Scientist: Which surface does this minibinder cover on the NADPH-dependent FMN reductase from Pseudovibrio?

The target sequence is MNILLISGSTRKGSLNKSLLEAAAEEAHNLKYSITTLPDELASFPLYHAEIEGDAANQKQLTSLRQHIDAADVILISSPEYNGFHSPHLHNVFTWASRKEAGKTTSVLEGKVVGLLGAAPGPFGGVRMLPRLSSFAGDHGCWVHPRYVAVGNMGSRLNDAGQLTCDETRQKLRNLIGETCRMAEPVQQLEPA

The starting binder is SGKTPAQRIEDIIEKVAASGAEDAGYELTVLRYLKRMALATKSQRKKEILLSLALVLEEIKFNR

Predicted complex (target, then binder):
């Protein structure tokens, strides 16, 4: 099982990056293969139809597609902006949703997705996560019905920014294991 | 069995709904979506994927 990690935040010190790093550690301990999508690869110009065909953008999009295509499971962590996922994550999905010439679906079709959210306040993305789930589902992803939403995230980190909350780590392990189980039937039915 | 994949997903929906779990709404929302997609597609392969996903979600809900 290959797990791709996508951060909806690009800033250093992001609580959502800290949560995603903890998920990567738990997935590694469970012996899964993990790839974190590099921020540079995810940092497209704001999508506009007039620039879609530019050679540099197409080269970057090919690379993004290869990362997504190689994944059996995608875990996404996003901050909440105005009740929704981040503009950065929205732009990544917009680019990834563009279909290759001659294809009827995007690279996102059929991918199993697990969702994470972390916030300094008590709710951890309670408005954002159901909406992001619907957004990913509209792109043909199979989204796990339960999110890992972590409120008061700052109190769950040590001074090095590492997640020390055992309850949260158990929720991450459960989501990782369950998304990988969801991916098994999809993997078995895909042509070699 | 003679049941279609969509009918088998409906059986799972009924089982999850009857379980009495207060938080079954998360699974029921996704299971109902899987059933609707299984009814909408003409692809037998996609119908089988959707049933297999529903069976995994049933196991996750009752597993433990």

Colleague: Its second and third helices cover a target loop, including W142, P145 and R146, and a helical stretch bearing E178, R181, M182, P185 and L189. Residues numbered above 64 always belong to the target. All structures and binding effects here are computed, not measured.

Scientist: Does I60T strengthen binding?

Colleague: No, predicted binding gets much weaker. I60 rests against target E178, whereas the mutant has no reliable docked position. Threonine is smaller and more polar, so it may cover that patch poorly.

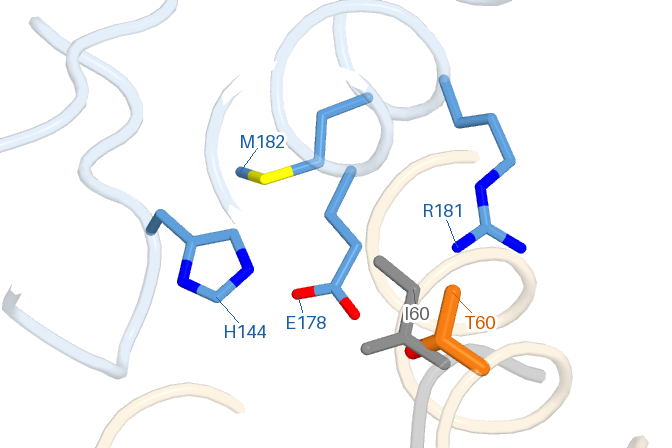
I60T overlaid on the earlier pose, with the old side chain gray, the new one orange, and target H144, E178, R181 and M182 blue. Dashes in these pictures mark polar contacts in a single prediction; the text goes by what most predictions agree on, which may be fewer bonds.

Scientist: What is the verdict on I49Y+L53Y: tighter, looser or the same?

Colleague: Far looser, by prediction. I49 touches target L189, and L53 sits against W142 and M182. The mutant cannot be placed with confidence. Two bulky rings may crowd this face, though the pair does not separate their effects.

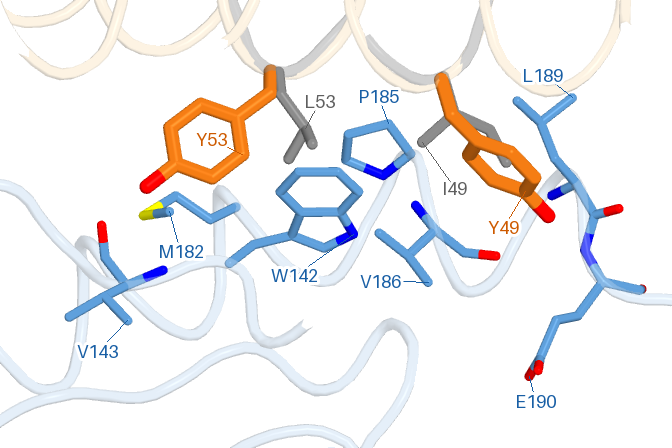
I49Y+L53Y overlaid on the earlier pose, near target W142, M182, P185 and L189.

Scientist: If we swap in E27F+Y33R, does the binder hold on any differently?

Colleague: Yes, it is predicted to hold far better, and this becomes the working design, the base for further edits. Position 27 trades a salt bridge with target R146 for a ring lying against P145 and R146. R33 keeps the tyrosine's contact with W142 and adds hydrogen bonds to the backbone of G137 and C141. Aromatic rings suit proline and arginine surfaces, and arginine readily donates hydrogen bonds, so either edit could help.

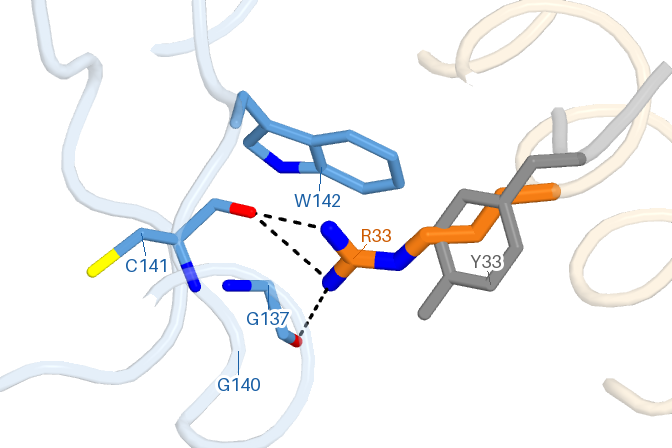
Y33R beside target G137, G140, C141 and W142.

Scientist: True or false: L34M+V56A makes it a weaker binder.

Colleague: True, it is predicted to weaken. Methionine touches target W142 just as leucine does, but A56 gives up valine's contacts with R181 and M182. Binder E59 also loses its salt bridge to R181. That suggests trouble at 56, without clearing L34M.

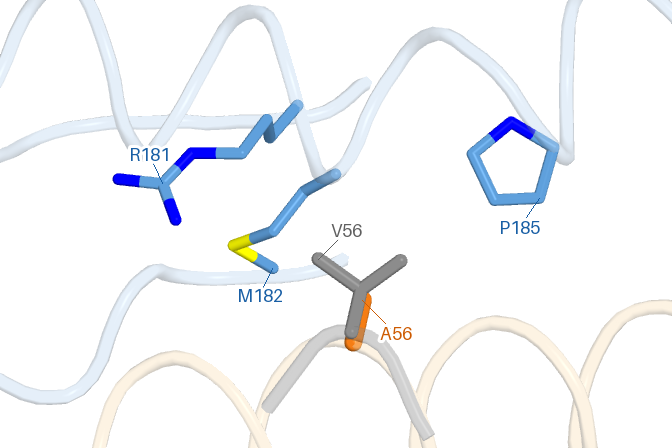
V56A beside target R181, M182 and P185.

Scientist: Is Y26N+R33K predicted to be the better binder?

Colleague: Yes, predicted far better, and both edits join the working design. Y26 lies against target P145 and Y147, while N26 keeps the P145 contact and hydrogen bonds to its backbone. K33 still touches W142 but lacks arginine's backbone bonds. The short amide may suit the loop's exposed backbone, although the gain belongs to the pair.

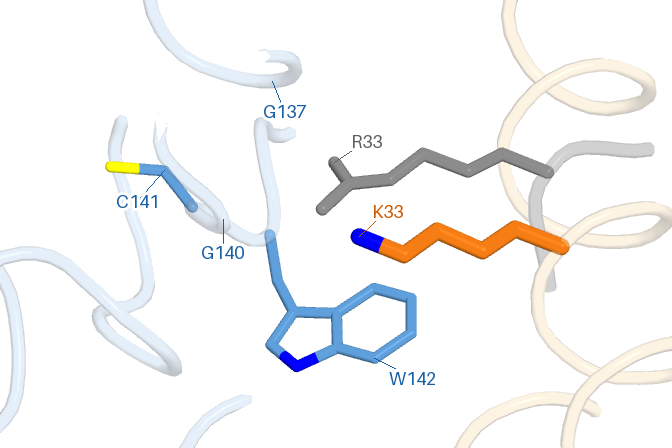
R33K beside target G137, G140, C141 and W142.

Scientist: Does K33Y+R45H turn it into a better or a worse binder?

Colleague: A worse one, as modelled. Both lysine and tyrosine at 33 touch target W142, and H45 bonds to the backbone of Q188, which R45 only grazes. These contacts do not explain the decline.

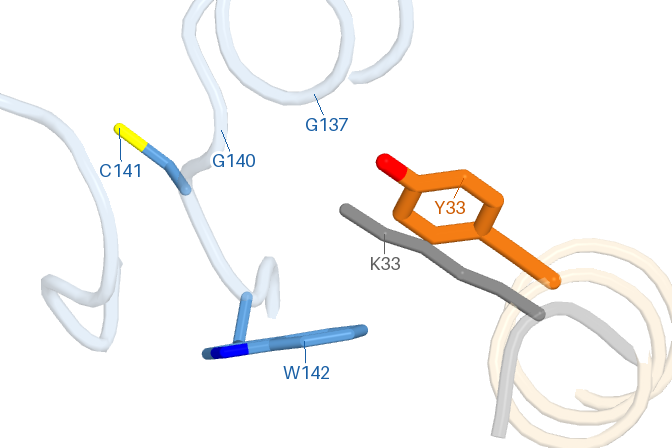
K33Y beside target G137, G140, C141 and W142.

Scientist: Does V30R+L50R strengthen binding?

Colleague: No, computed binding is much weaker, and no dependable pose emerges. V30 normally meets target W142, and L50 meets L189. Long, charged side chains probably fit badly against these nonpolar partners.

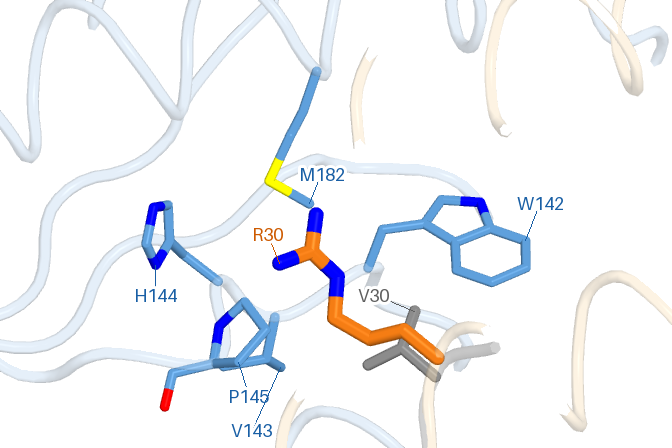
V30R overlaid on the earlier pose, near target W142, H144, P145 and M182.

Scientist: And L53Y alone: tighter, looser or the same?

Colleague: Much looser, in the prediction. L53 nestles among target W142, M182, P185 and V186. Tyrosine keeps the first three but loses V186, while binder K46 leaves L189 and I60 leaves H144. The larger ring seems to disturb how the whole helix sits, which could also account for I49Y+L53Y.

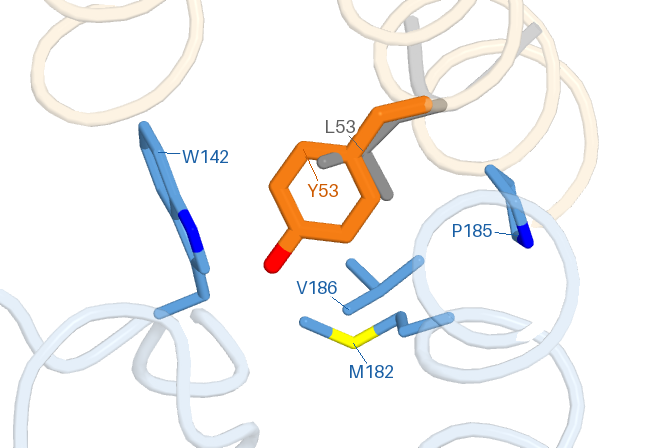
L53Y among target W142, M182, P185 and V186.

Scientist: With F27L+S52E, does the hold change?

Colleague: Yes, it is expected to lose much of its hold. L27 retains target P145 but not the ring's contact with R146, and binder N26 loses both its packing and its hydrogen bond with P145. E52 touches P185 more fully than serine does. The ring at 27 may steady the grip on the loop, but the new charge could also hurt.

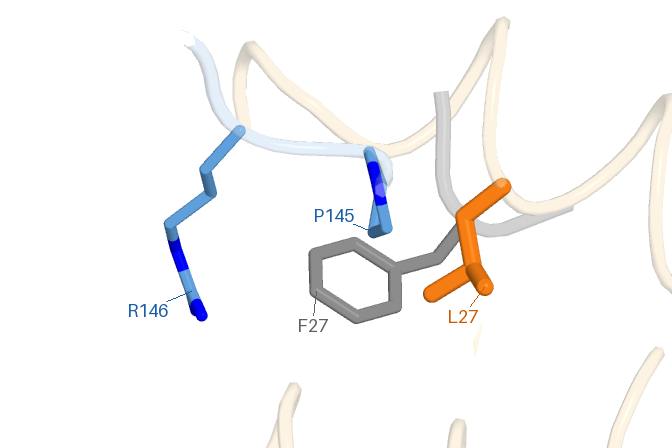
F27L beside target P145 and R146.

Scientist: True or false: L57Y weakens binding.

Colleague: True, predicted binding falls sharply. Both side chains contact target P145 and M182, so the partners alone give no explanation. Perhaps the space suits leucine better than a larger ring with a polar tip.

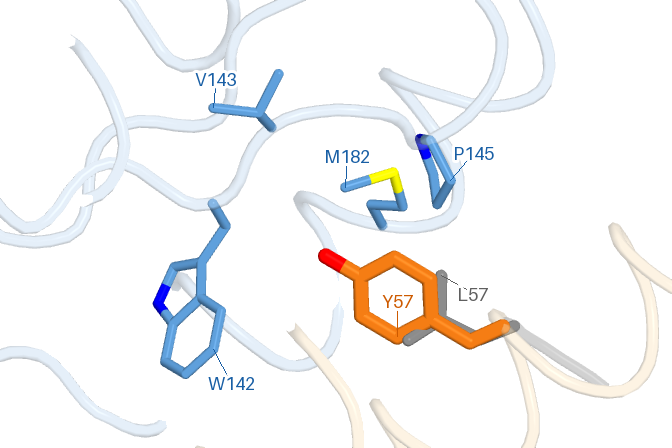
L57Y beside target W142, V143, P145 and M182.

Scientist: Is R64M predicted to be the better binder?

Colleague: No, predicted comparable, so R64 stays. At the binder's tip, arginine only brushes target R181 and methionine makes no lasting contact, so little seems to be at stake in this pose.

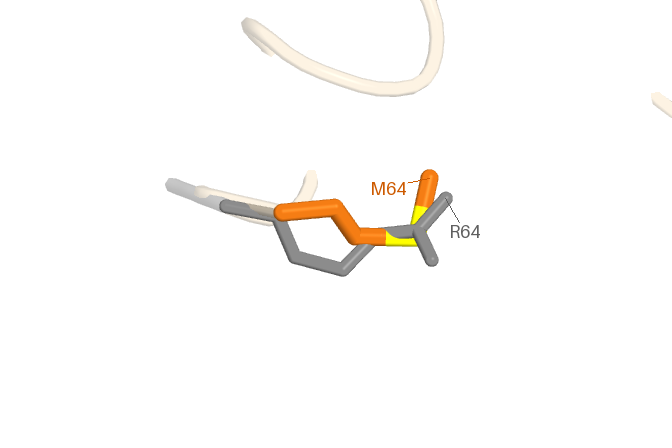
R64M, with no target residue close enough to be drawn.

Scientist: How would you assess N26Y+L50G, better or worse?

Colleague: Worse, by prediction. Y26 reaches target P130, P145 and Y147 but forfeits the backbone hydrogen bond, and G50 loses leucine's contact with L189. Binder S52 gains P185, yet V30 loses W142, L53 loses P185 and I60 loses M182. Glycine may loosen the helix, though either edit could contribute.

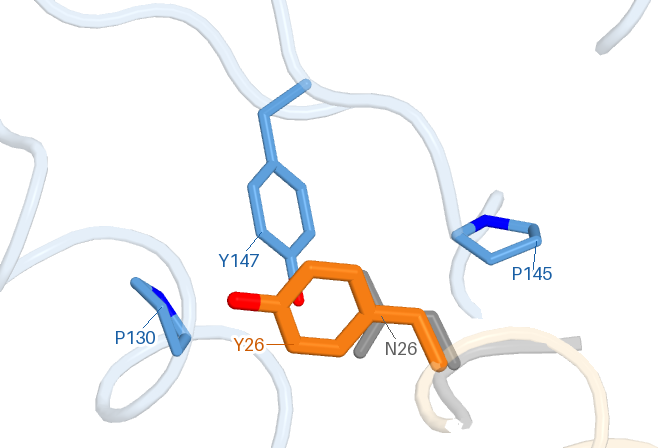
N26Y beside target P130, P145 and Y147.

Scientist: Does L34A strengthen binding?

Colleague: Yes, it strengthens predicted binding and enters the working design. Alanine still touches target W142. Binder L50 now reaches W142 too, and K33 bonds to the backbone of G140 and C141. A smaller side chain may let its neighbors settle closer to the loop.

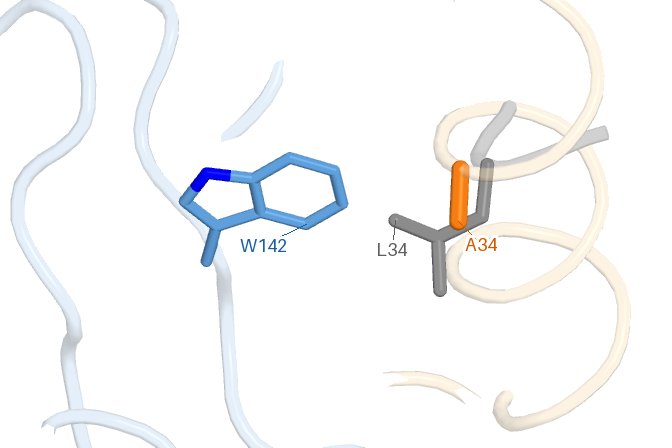
L34A beside target W142.

Scientist: What is the verdict on M37L+R45N?

Colleague: About the same, as computed, and neither edit is kept. Leucine takes over methionine's contact with target W142, while N45 loses arginine's hydrogen bond to the Q188 backbone. That bond may be dispensable, unless the two effects cancel.

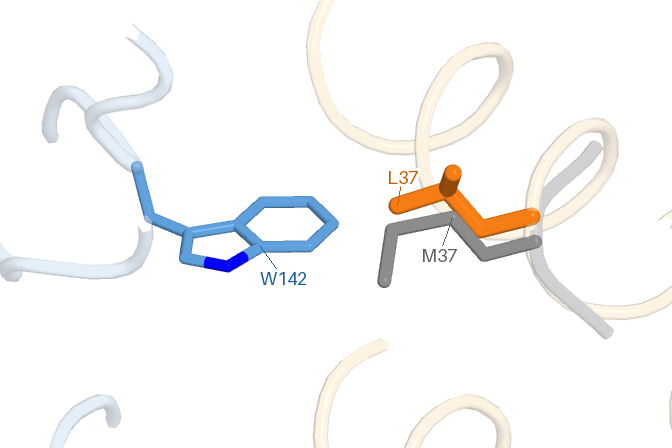
M37L beside target W142.

Scientist: If we swap in I49A+E59D, does it hold on any differently?

Colleague: Yes, it is predicted to hold better, and the working design takes both edits. A49 keeps target Q188 and L189 but gives up P185, which binder S52 now touches. D59 preserves the salt bridge with R181. R64 gains a backbone hydrogen bond with R146, although K33 loses its bond to C141. Shorter side chains may let this helix seat more snugly, but neither edit can take sole credit.

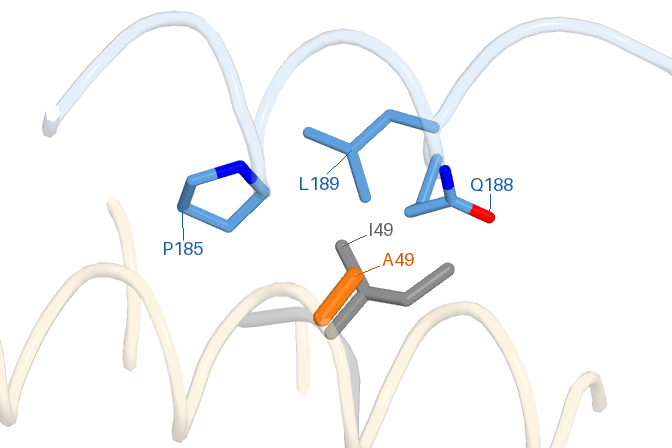
I49A beside target P185, Q188 and L189.

Scientist: True or false: L50N+V56T makes it a weaker binder.

Colleague: True, far weaker as modelled, and the binder shifts position. L50 contacts target W142 and L189, and V56 contacts R181 and M182, but neither replacement finds a steady partner. Binder R45 and R64 lose hydrogen bonds, and S52 leaves P185. Polar groups probably suit this largely greasy patch poorly.

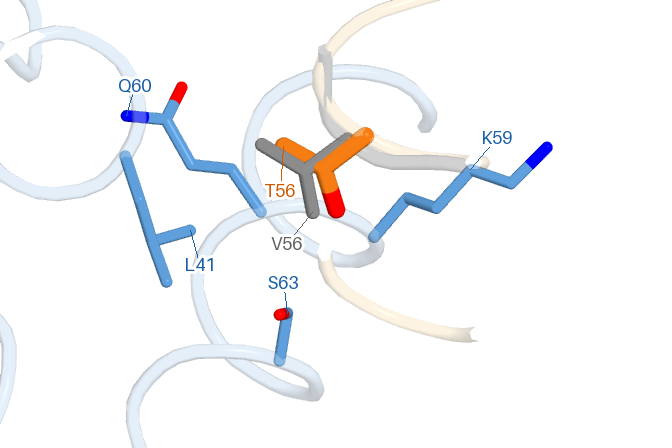
V56T with the old binder overlaid on the new pose, near the target's L41, K59, Q60 and S63.

Scientist: Is F27Y+K61Y predicted to be the better binder?

Colleague: No, predicted comparable, so the working design stands. Y27 stays against target P145 and hydrogen bonds to R146 instead of lying against it. Y61 has no stable contact, the backbone bonds linking positions 60, 61 and 64 to R146 disappear, and R64 leaves N174. The new bond, and removing lysine's positive charge from beside R146, may offset those losses.

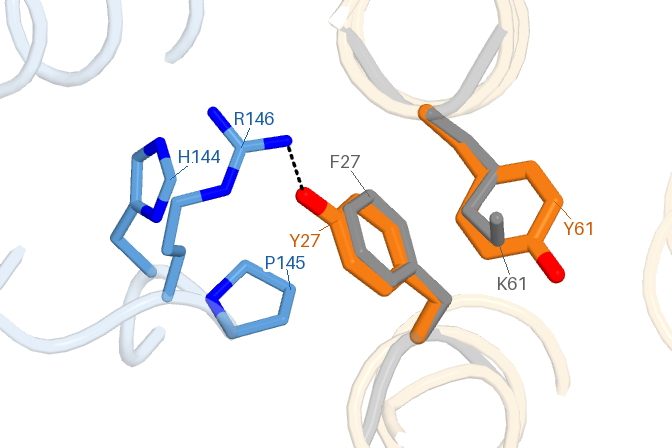
F27Y+K61Y beside target H144, P145 and R146.

Scientist: Which design comes out best overall?

Colleague: The one carrying Y26N+E27F+Y33K+L34A+I49A+E59D. It is predicted to bind far better than the start, with a confidently modelled interface.

Its sequence is SGKTPAQRIEDIIEKVAASGAEDAGNFLTVLRKAKRMALATKSQRKKEALLSLALVLEDIKFNR

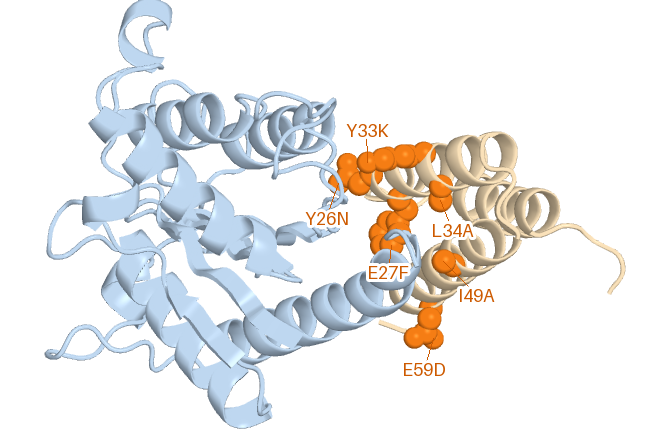
The final complex, with the target pale blue, the binder pale orange and side chains that differ from the start as orange spheres.

Scientist: So what does this target want from a binder?

Colleague: The predictions favor a closely fitted nonpolar face over target W142, P145, M182 and L189. Single edits give the clearest support for leucine at binder positions 53 and 57 and isoleucine at 60. Paired edits suggest also keeping V30, L50 and V56.

Along the target loop, the favored designs combine an aromatic ring at 27 with backbone hydrogen bonds from N26 and K33. Acidic D23 and D59 pair with target R146 and R181. Small alanine is favored at 34, and at 49 in the company of D59, while 37, 45 and 64 appear more tolerant.

The predictions argue against tyrosine at 53 or 57, threonine at 60 and, less directly, charged, polar or very small replacements at 30, 50 or 56, as far as these mutants sample them.